The target is ACP S-malonyltransferase from Planctomycetota, possibly a single domain of it.

Target sequence: MISLLGDANILRHVALLAARLQAEPWKDFADYLQLHFLSFSDLGLDPSDPDDVVWSRCQERQVLLLTNNRNDDGPKSLQSTIQRLNQPHSLPVFTIGNADSILTSAEYADRVIDRLLRYLLELDNVRGTGRLFIP

Starting minibinder sequence: MRFRITRVLQAPDVSLVKARELDPARRRSRVLAVIGANRPIRVGDVLAVNFESARDGTYDAELYSAGGDEPDQAVKVVVER

This is the structural model for those sequences.
């Protein structure tokens, strides 16, 4: 079972990806990987929590964070948190290059899903990288 | 049992494939993980899997190119429900 959390500012985008993953051509692969999309409340998180809290809770619960957040401003920013806390066993953060294109381009959404699933097949090989971009 | 590959999700160490049984009386599809292929698996390839039981596990299999009469390599297939 693979659990994923969409960052608060891209919930609509992640919901669309989740819906596409439950349809052809992705459904059988998503079912094989047993994908589960979680909410902030499932992890005891508030959408306003700082990035260090969100990242740490995701690592603690082994939940993959999907985001478009590249913020490096301040010690509690996502990038600063990764730079400070990432370990060889840590799950990567999946960063969507252009989240809004998910809403406007079926081709782009499919490319995001394809790359995400390919990373999930090699998840243990990409632990410790800190951040991976999709597509 | 022989399957035709209808869809492929390729990663460096494993390919996840959707595969349809070639038995004309049974045309069921399932997802299989293929390990050890020395080339990309393609739609239309055939997997001949030596199932010794109906249980989940890793099985020996042979990979055939589409239209090929001889296997081009041995692979491992992981079967999970």

The structures and effects described here are all model predictions, and none has been tested in an experiment.

The first mutant is L9E/D13I/V31M. Predicted verdict: a severely impaired binder. In the starting design, the binder's Leu9, on strand 1, rests against the target's Phe29, Leu117, Arg118 and Leu121. Binder Asp13 hydrogen-bonds to target Asn125, and binder Val31 meets target Asp28, Phe29 and Tyr32. The mutant has no reliable placement, so its contacts are unknown, but burying a charge in the greasy site at position 9 is probably costly. The starting design remains the running best.

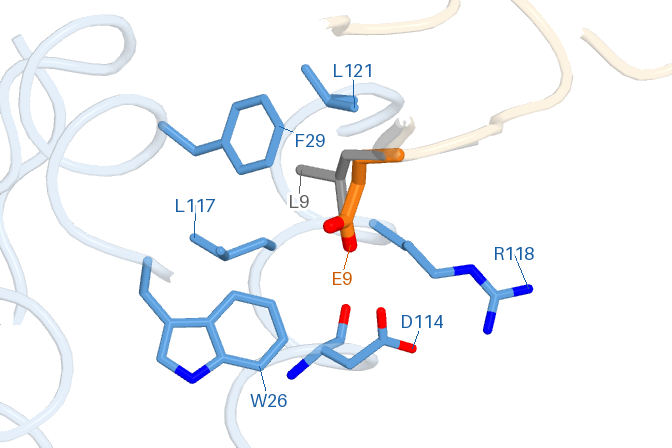
L9E, overlaid on the earlier pose, near target Phe29, Leu117 and Leu121, with the old side chain gray, the new one orange and target residues blue. The close-ups each come from a single predicted structure, whose polar contacts are dashed; the text goes by what most predictions agree on, which may be fewer bonds.

In simulations of the complex, A11K/P12L/L16Q is predicted to bind far less favorably than the running best. The binder's Ala11 normally touches target Leu121, its Pro12 touches target Glu122, and its Leu16, on strand 2, lies against target Phe29, Tyr32 and Leu121. No trustworthy complex emerges, perhaps because polar glutamine suits those hydrophobic neighbors poorly.

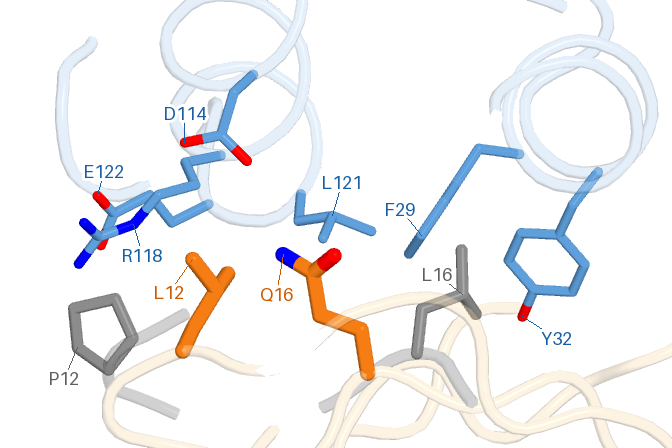
L16Q and P12L with target Phe29, Tyr32, Leu121 and Glu122.

The V8L/L16V/V31R mutant is predicted to associate much less readily than the running best. Binder position 8 has no lasting target contact to lose. The other substitutions shorten one side chain facing the target's Phe29 and Tyr32 and put a long, charged one in place of another. Either could explain why the model cannot settle on a pose.

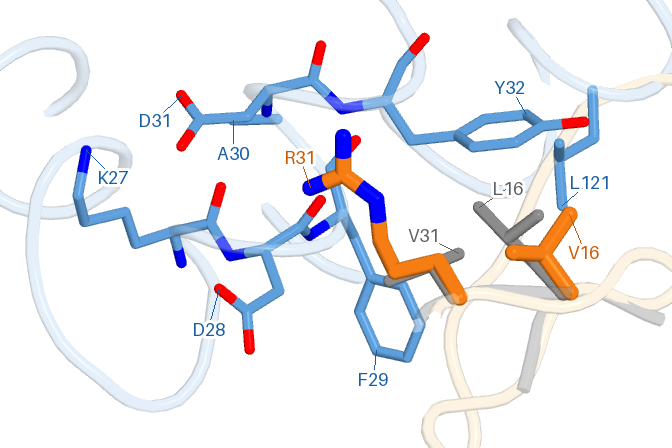
V31R and L16V, overlaid on the earlier pose, near target Asp28, Phe29 and Tyr32.

Carrying R7Y/L9W/L16W, the binder is expected to attach far less firmly. Its Arg7 originally lies against target Pro25 and Phe29, beside the patch that its two leucines cover. Three aromatic replacements give no dependable binding mode, suggesting that this patch needs a good fit as well as hydrophobicity.

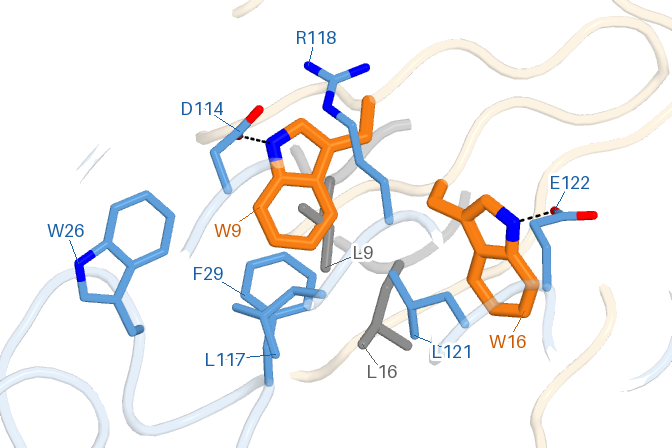
L9W and L16W with target Trp26, Phe29, Leu117 and Leu121.

I'd call R7K/L9Q/V17S a heavy loser for predicted binding, and its placement is uncertain. Lysine keeps the charge at binder position 7, and binder Val17 only grazes target Phe29, though serine may weaken its strand. Suspicion falls mainly on position 9, where even an uncharged polar group may be unwelcome.

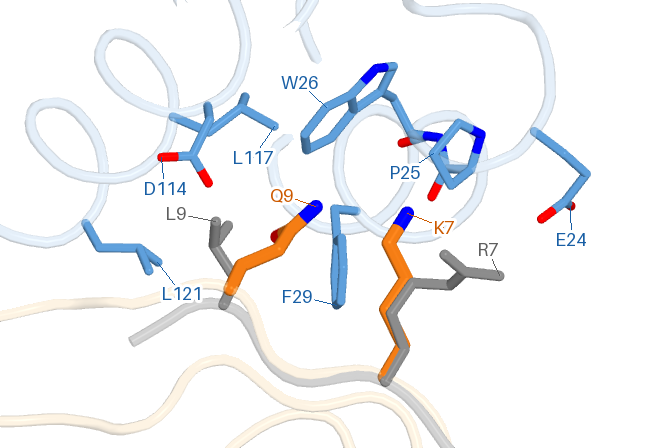
L9Q and R7K, overlaid on the earlier pose, near target Pro25, Phe29 and Leu117.

With P12A/K18L/E80L, the binder is modelled as binding much less readily. The substitutions remove the proline ring that touches target Glu122, the salt bridge from binder Lys18 to target Asp28, and the glutamate resting on target Tyr32. With no credible pose to inspect, the blame cannot be assigned.

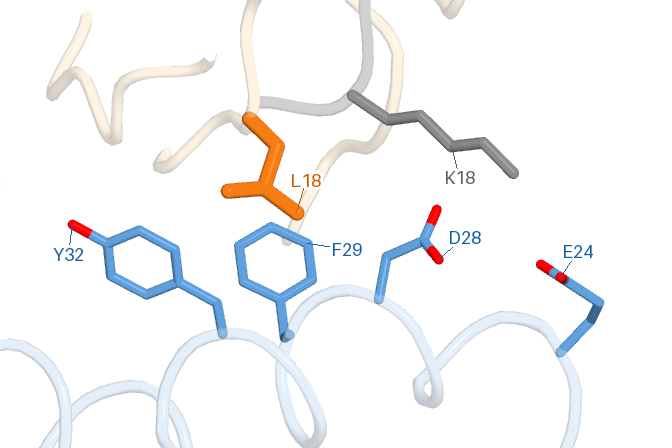
K18L with target Glu24, Asp28, Phe29 and Tyr32.

Next comes R7N/D13N/V14L. Predicted verdict: a roughly equivalent binder. The binder's Asn7 keeps contact with target Phe29 but not Pro25, and its Asn13 merely brushes target Asn125, where aspartate made a hydrogen bond. Binder Leu14 presses on target Leu121, which valine scarcely reached. Small gains and losses may cancel, and the substitutions are not kept.

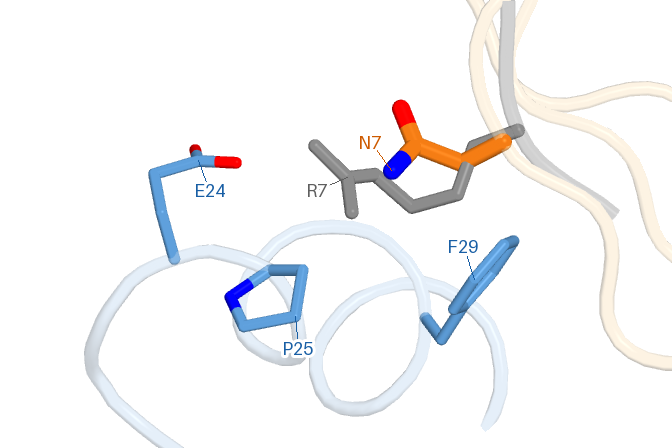
R7N with target Glu24, Pro25 and Phe29.

Simulated with the target, A11V/D13Q/A33G is computed to bind far less favorably than the running best and finds no convincing pose. Valine adds bulk where binder Ala11 meets target Leu121, and glutamine lengthens the side chain that bonded to target Asn125. Glycine replaces binder Ala33, which skims target Tyr32, and may loosen strand 3. Crowding and added flexibility are both plausible causes.

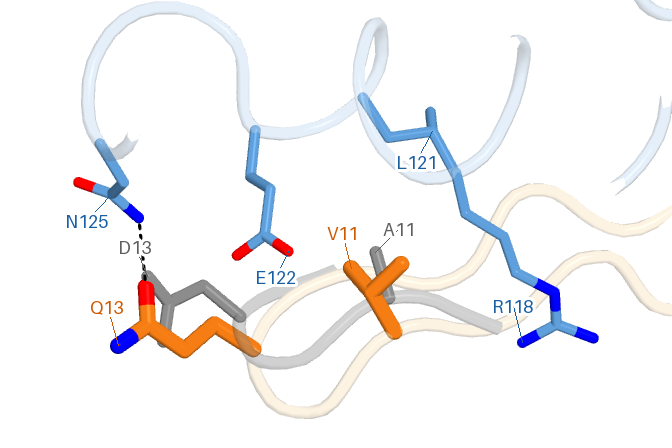
A11V and D13Q with target Arg118, Leu121, Glu122 and Asn125.

For R7W/L9G/A11W, predicted association is much weaker than for the running best. Glycine strips away the binder side chain lying between target Phe29 and Leu121, while tryptophans add bulk on either side along strand 1. The pose is unresolved, but a cavity flanked by obstructions would explain the loss.

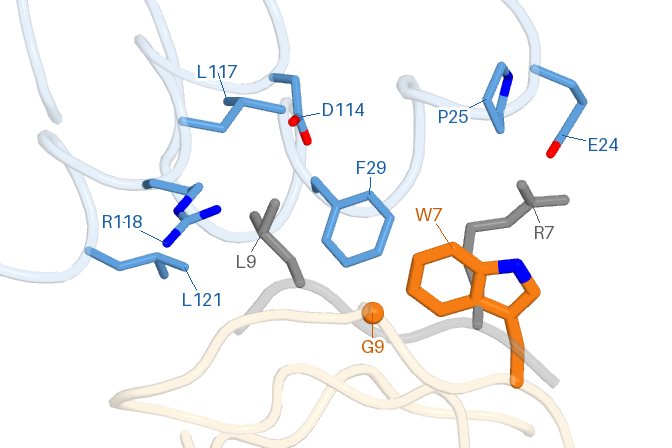
L9G and R7W with target Pro25, Phe29, Leu117 and Leu121.

With L9E/L16Q/E80R in place, the binder is expected to attach far less firmly. Both binder leucines that share target Phe29 and Leu121 become polar, and the charge beside target Tyr32 is reversed. No reliable complex results, probably because the hydrophobic center of the interface is gone.

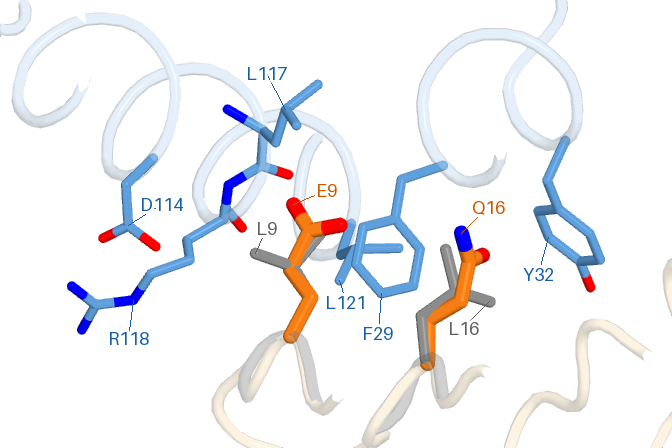
L9E and L16Q, overlaid on the earlier pose, near target Phe29, Tyr32 and Leu121.

I'd rate V14K/L16N/E80T a major setback for predicted binding. Lysine replaces a binder valine at the edge of target Leu121, and threonine shortens the residue on target Tyr32. The model cannot place this mutant with confidence. As in the earlier mutants altering binder Leu16, lost hydrophobic fit is a likely contributor.

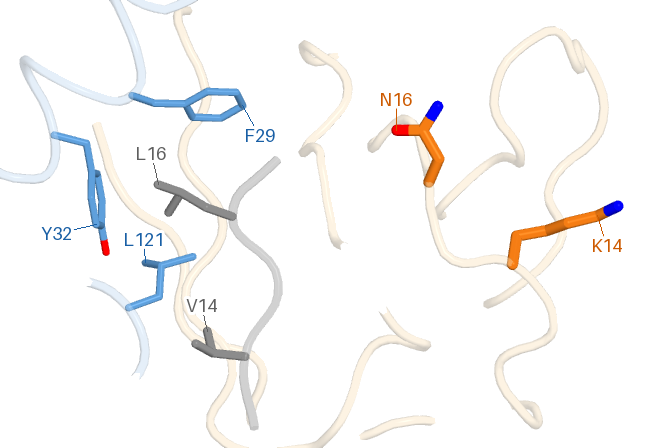
L16N and V14K, overlaid on the earlier pose, near target Phe29, Tyr32 and Leu121.

Given R7S/V78I/E80R, the binder is predicted to bind about as before. Its Ser7 retains target Phe29 but loses Pro25, its Ile78 just reaches target Tyr32, and its Arg80 rests on that tyrosine as glutamate did. Positions 7 and 80 appear to tolerate some change, but the running best stays the same.

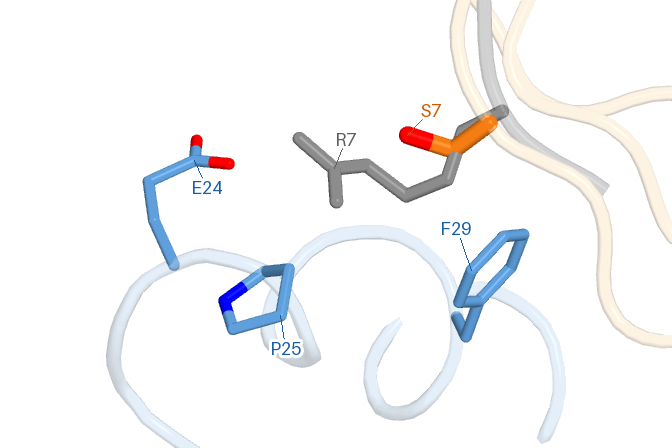
R7S with target Glu24, Pro25 and Phe29.

The next mutant is R7D/P12W/V14D. Predicted verdict: a greatly impaired binder. The binder's Trp12 spreads over target Arg118, Tyr119 and Glu122, and both it and binder Asp14 form backbone hydrogen bonds with Glu122. However, Asp14 brings its negative charge close to that glutamate, binder Asp7 hardly reaches target Phe29, and binder Asp13 loses its bond to target Asn125. Repulsion and these losses may outweigh the added contacts.

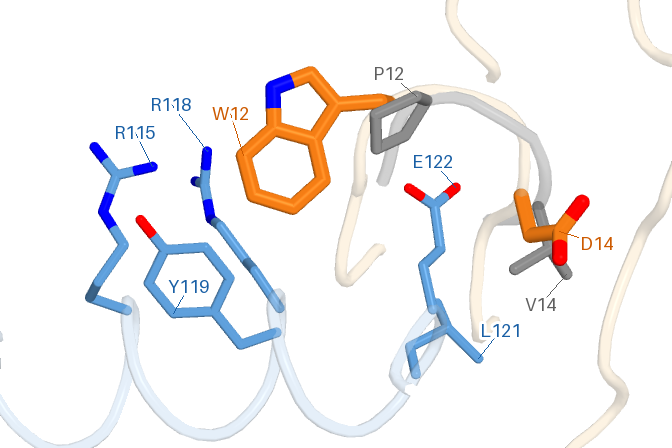
P12W and V14D with target Arg118, Tyr119, Leu121 and Glu122.

In simulations, Q10A/D13N/N38T is predicted to bind more favorably than the running best. The binder's Asn13 trades target Asn125 for Glu122, lying against it and forming hydrogen bonds, one through the backbone. Binder Ala11 and Val14 now touch Glu122 too. Position 10 still only grazes target Arg118, and position 38 makes no stable contact. Removing a negative charge may let the loop approach the glutamate, although D13N brought no net gain alongside R7N/V14L. This mutant becomes the running best.

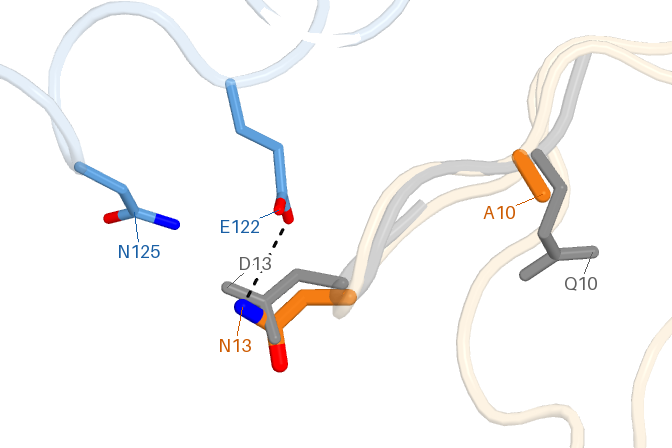
D13N and Q10A with target Glu122 and Asn125.

The R30L/V78I/E80R mutant is predicted to associate more readily than the new running best. The binder's Ile78, on strand 6, gains a backbone hydrogen bond with target Tyr32. Its Arg80 lies against target Tyr32 and Gln34, where glutamate had only a glancing contact, and its Ala33 also settles onto Tyr32. Binder Leu30 stays off the interface. A closer fit around the tyrosine may explain the gain, though V78I/E80R was neutral with R7S in the starting design. All three substitutions carry forward.

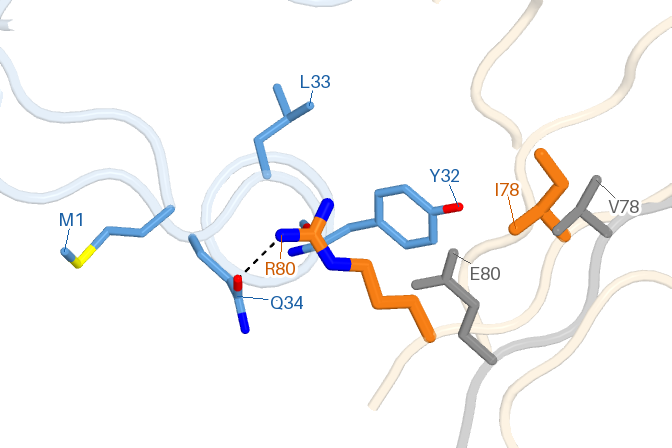
E80R and V78I with target Tyr32, Leu33 and Gln34.

Carrying K18L/L32F/N50D, the binder is expected to attach more firmly. Its Leu18 gives up the salt bridge to target Asp28 and nestles against Asp28 and Phe29, while its Leu16 now also reaches target Leu33. Binder positions 32 and 50 make no sustained target contact. An exposed salt bridge may be worth less than extra hydrophobic packing, but K18L also appeared in P12A/K18L/E80L, which was predicted to be much weaker, so context seems to matter. This mutant is the new running best.

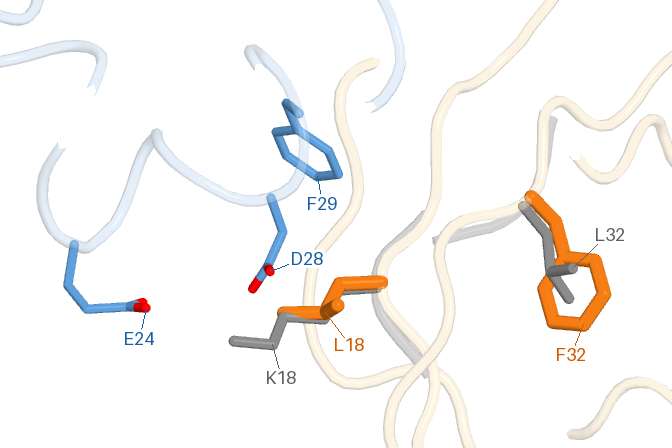
K18L and L32F with target Glu24, Asp28 and Phe29.

I'd call A11M/V31A/I78V a big loser for predicted binding. The binder's Met11 touches target Arg118 and Glu122 but leaves Leu121, and its Ala31 keeps target Tyr32 but loses Asp28 and Phe29. Binder Val78 preserves the backbone bond to Tyr32. Although binder Ala10 gains a backbone bond with target Arg118, binder Leu9 loses Arg118 and Leu121, and binder Pro12 loses target Glu122. Methionine may pry strand 1 away while alanine leaves a gap. The running best is unchanged.

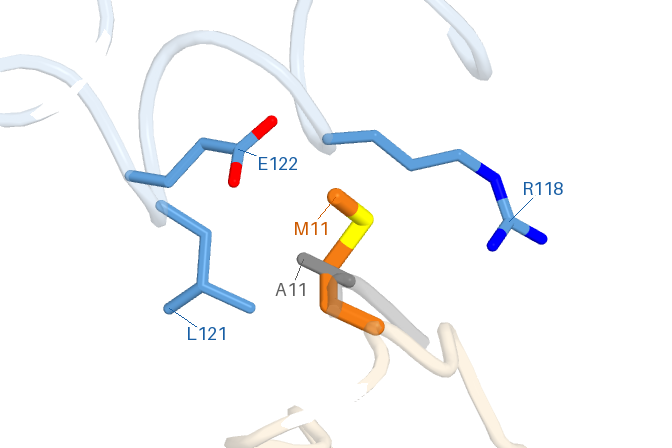
A11M with target Arg118, Leu121 and Glu122.

The best design overall combines Q10A/D13N/N38T, R30L/V78I/E80R and K18L/L32F/N50D. It has a confidently modelled interface and is predicted to bind far better than the starting design.

Final sequence: MRFRITRVLAAPNVSLVLARELDPARRRSLVFAVIGATRPIRVGDVLAVDFESARDGTYDAELYSAGGDEPDQAVKVIVRR

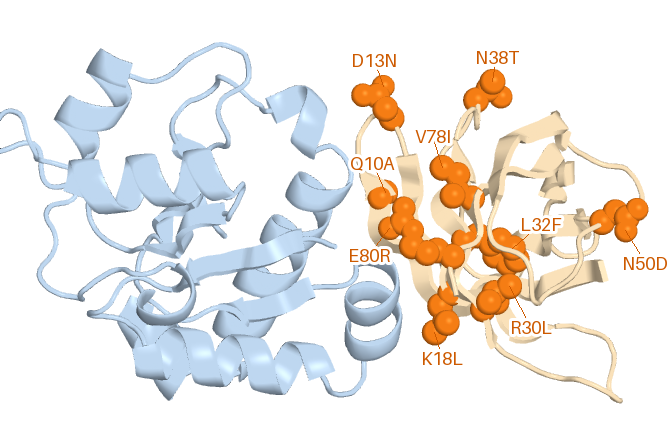
The final complex, with the target pale blue, the binder pale orange and side chains that differ from the start as orange spheres.

For this target, the predictions favor a binder that covers the helical patch of Phe29, Tyr32, Leu117 and Leu121 with medium-sized aliphatic side chains. The binder's Leu9, Leu16 and Val31 form that center, with Leu18 extending it and a small Ala11 beside target Leu121. On one flank, binder Pro12 meets target Glu122, and the favored loop has neutral Asn13 and Val14, although Asn13's contacts do not persist in the final model. On the other, binder Ala33, Ile78 and Arg80 gather around target Tyr32, with hydrogen bonds involving backbone atoms. Binder Arg7 bonds to the backbone of target Pro25, but smaller neutral residues seem tolerable there.

Because substitutions always came in groups, these preferences are inferences. The predictions argue against polar, much smaller or much bulkier residues at binder positions 9 and 16, replacing Val31, enlarging Ala11, and placing negative charge next to the target's Glu122.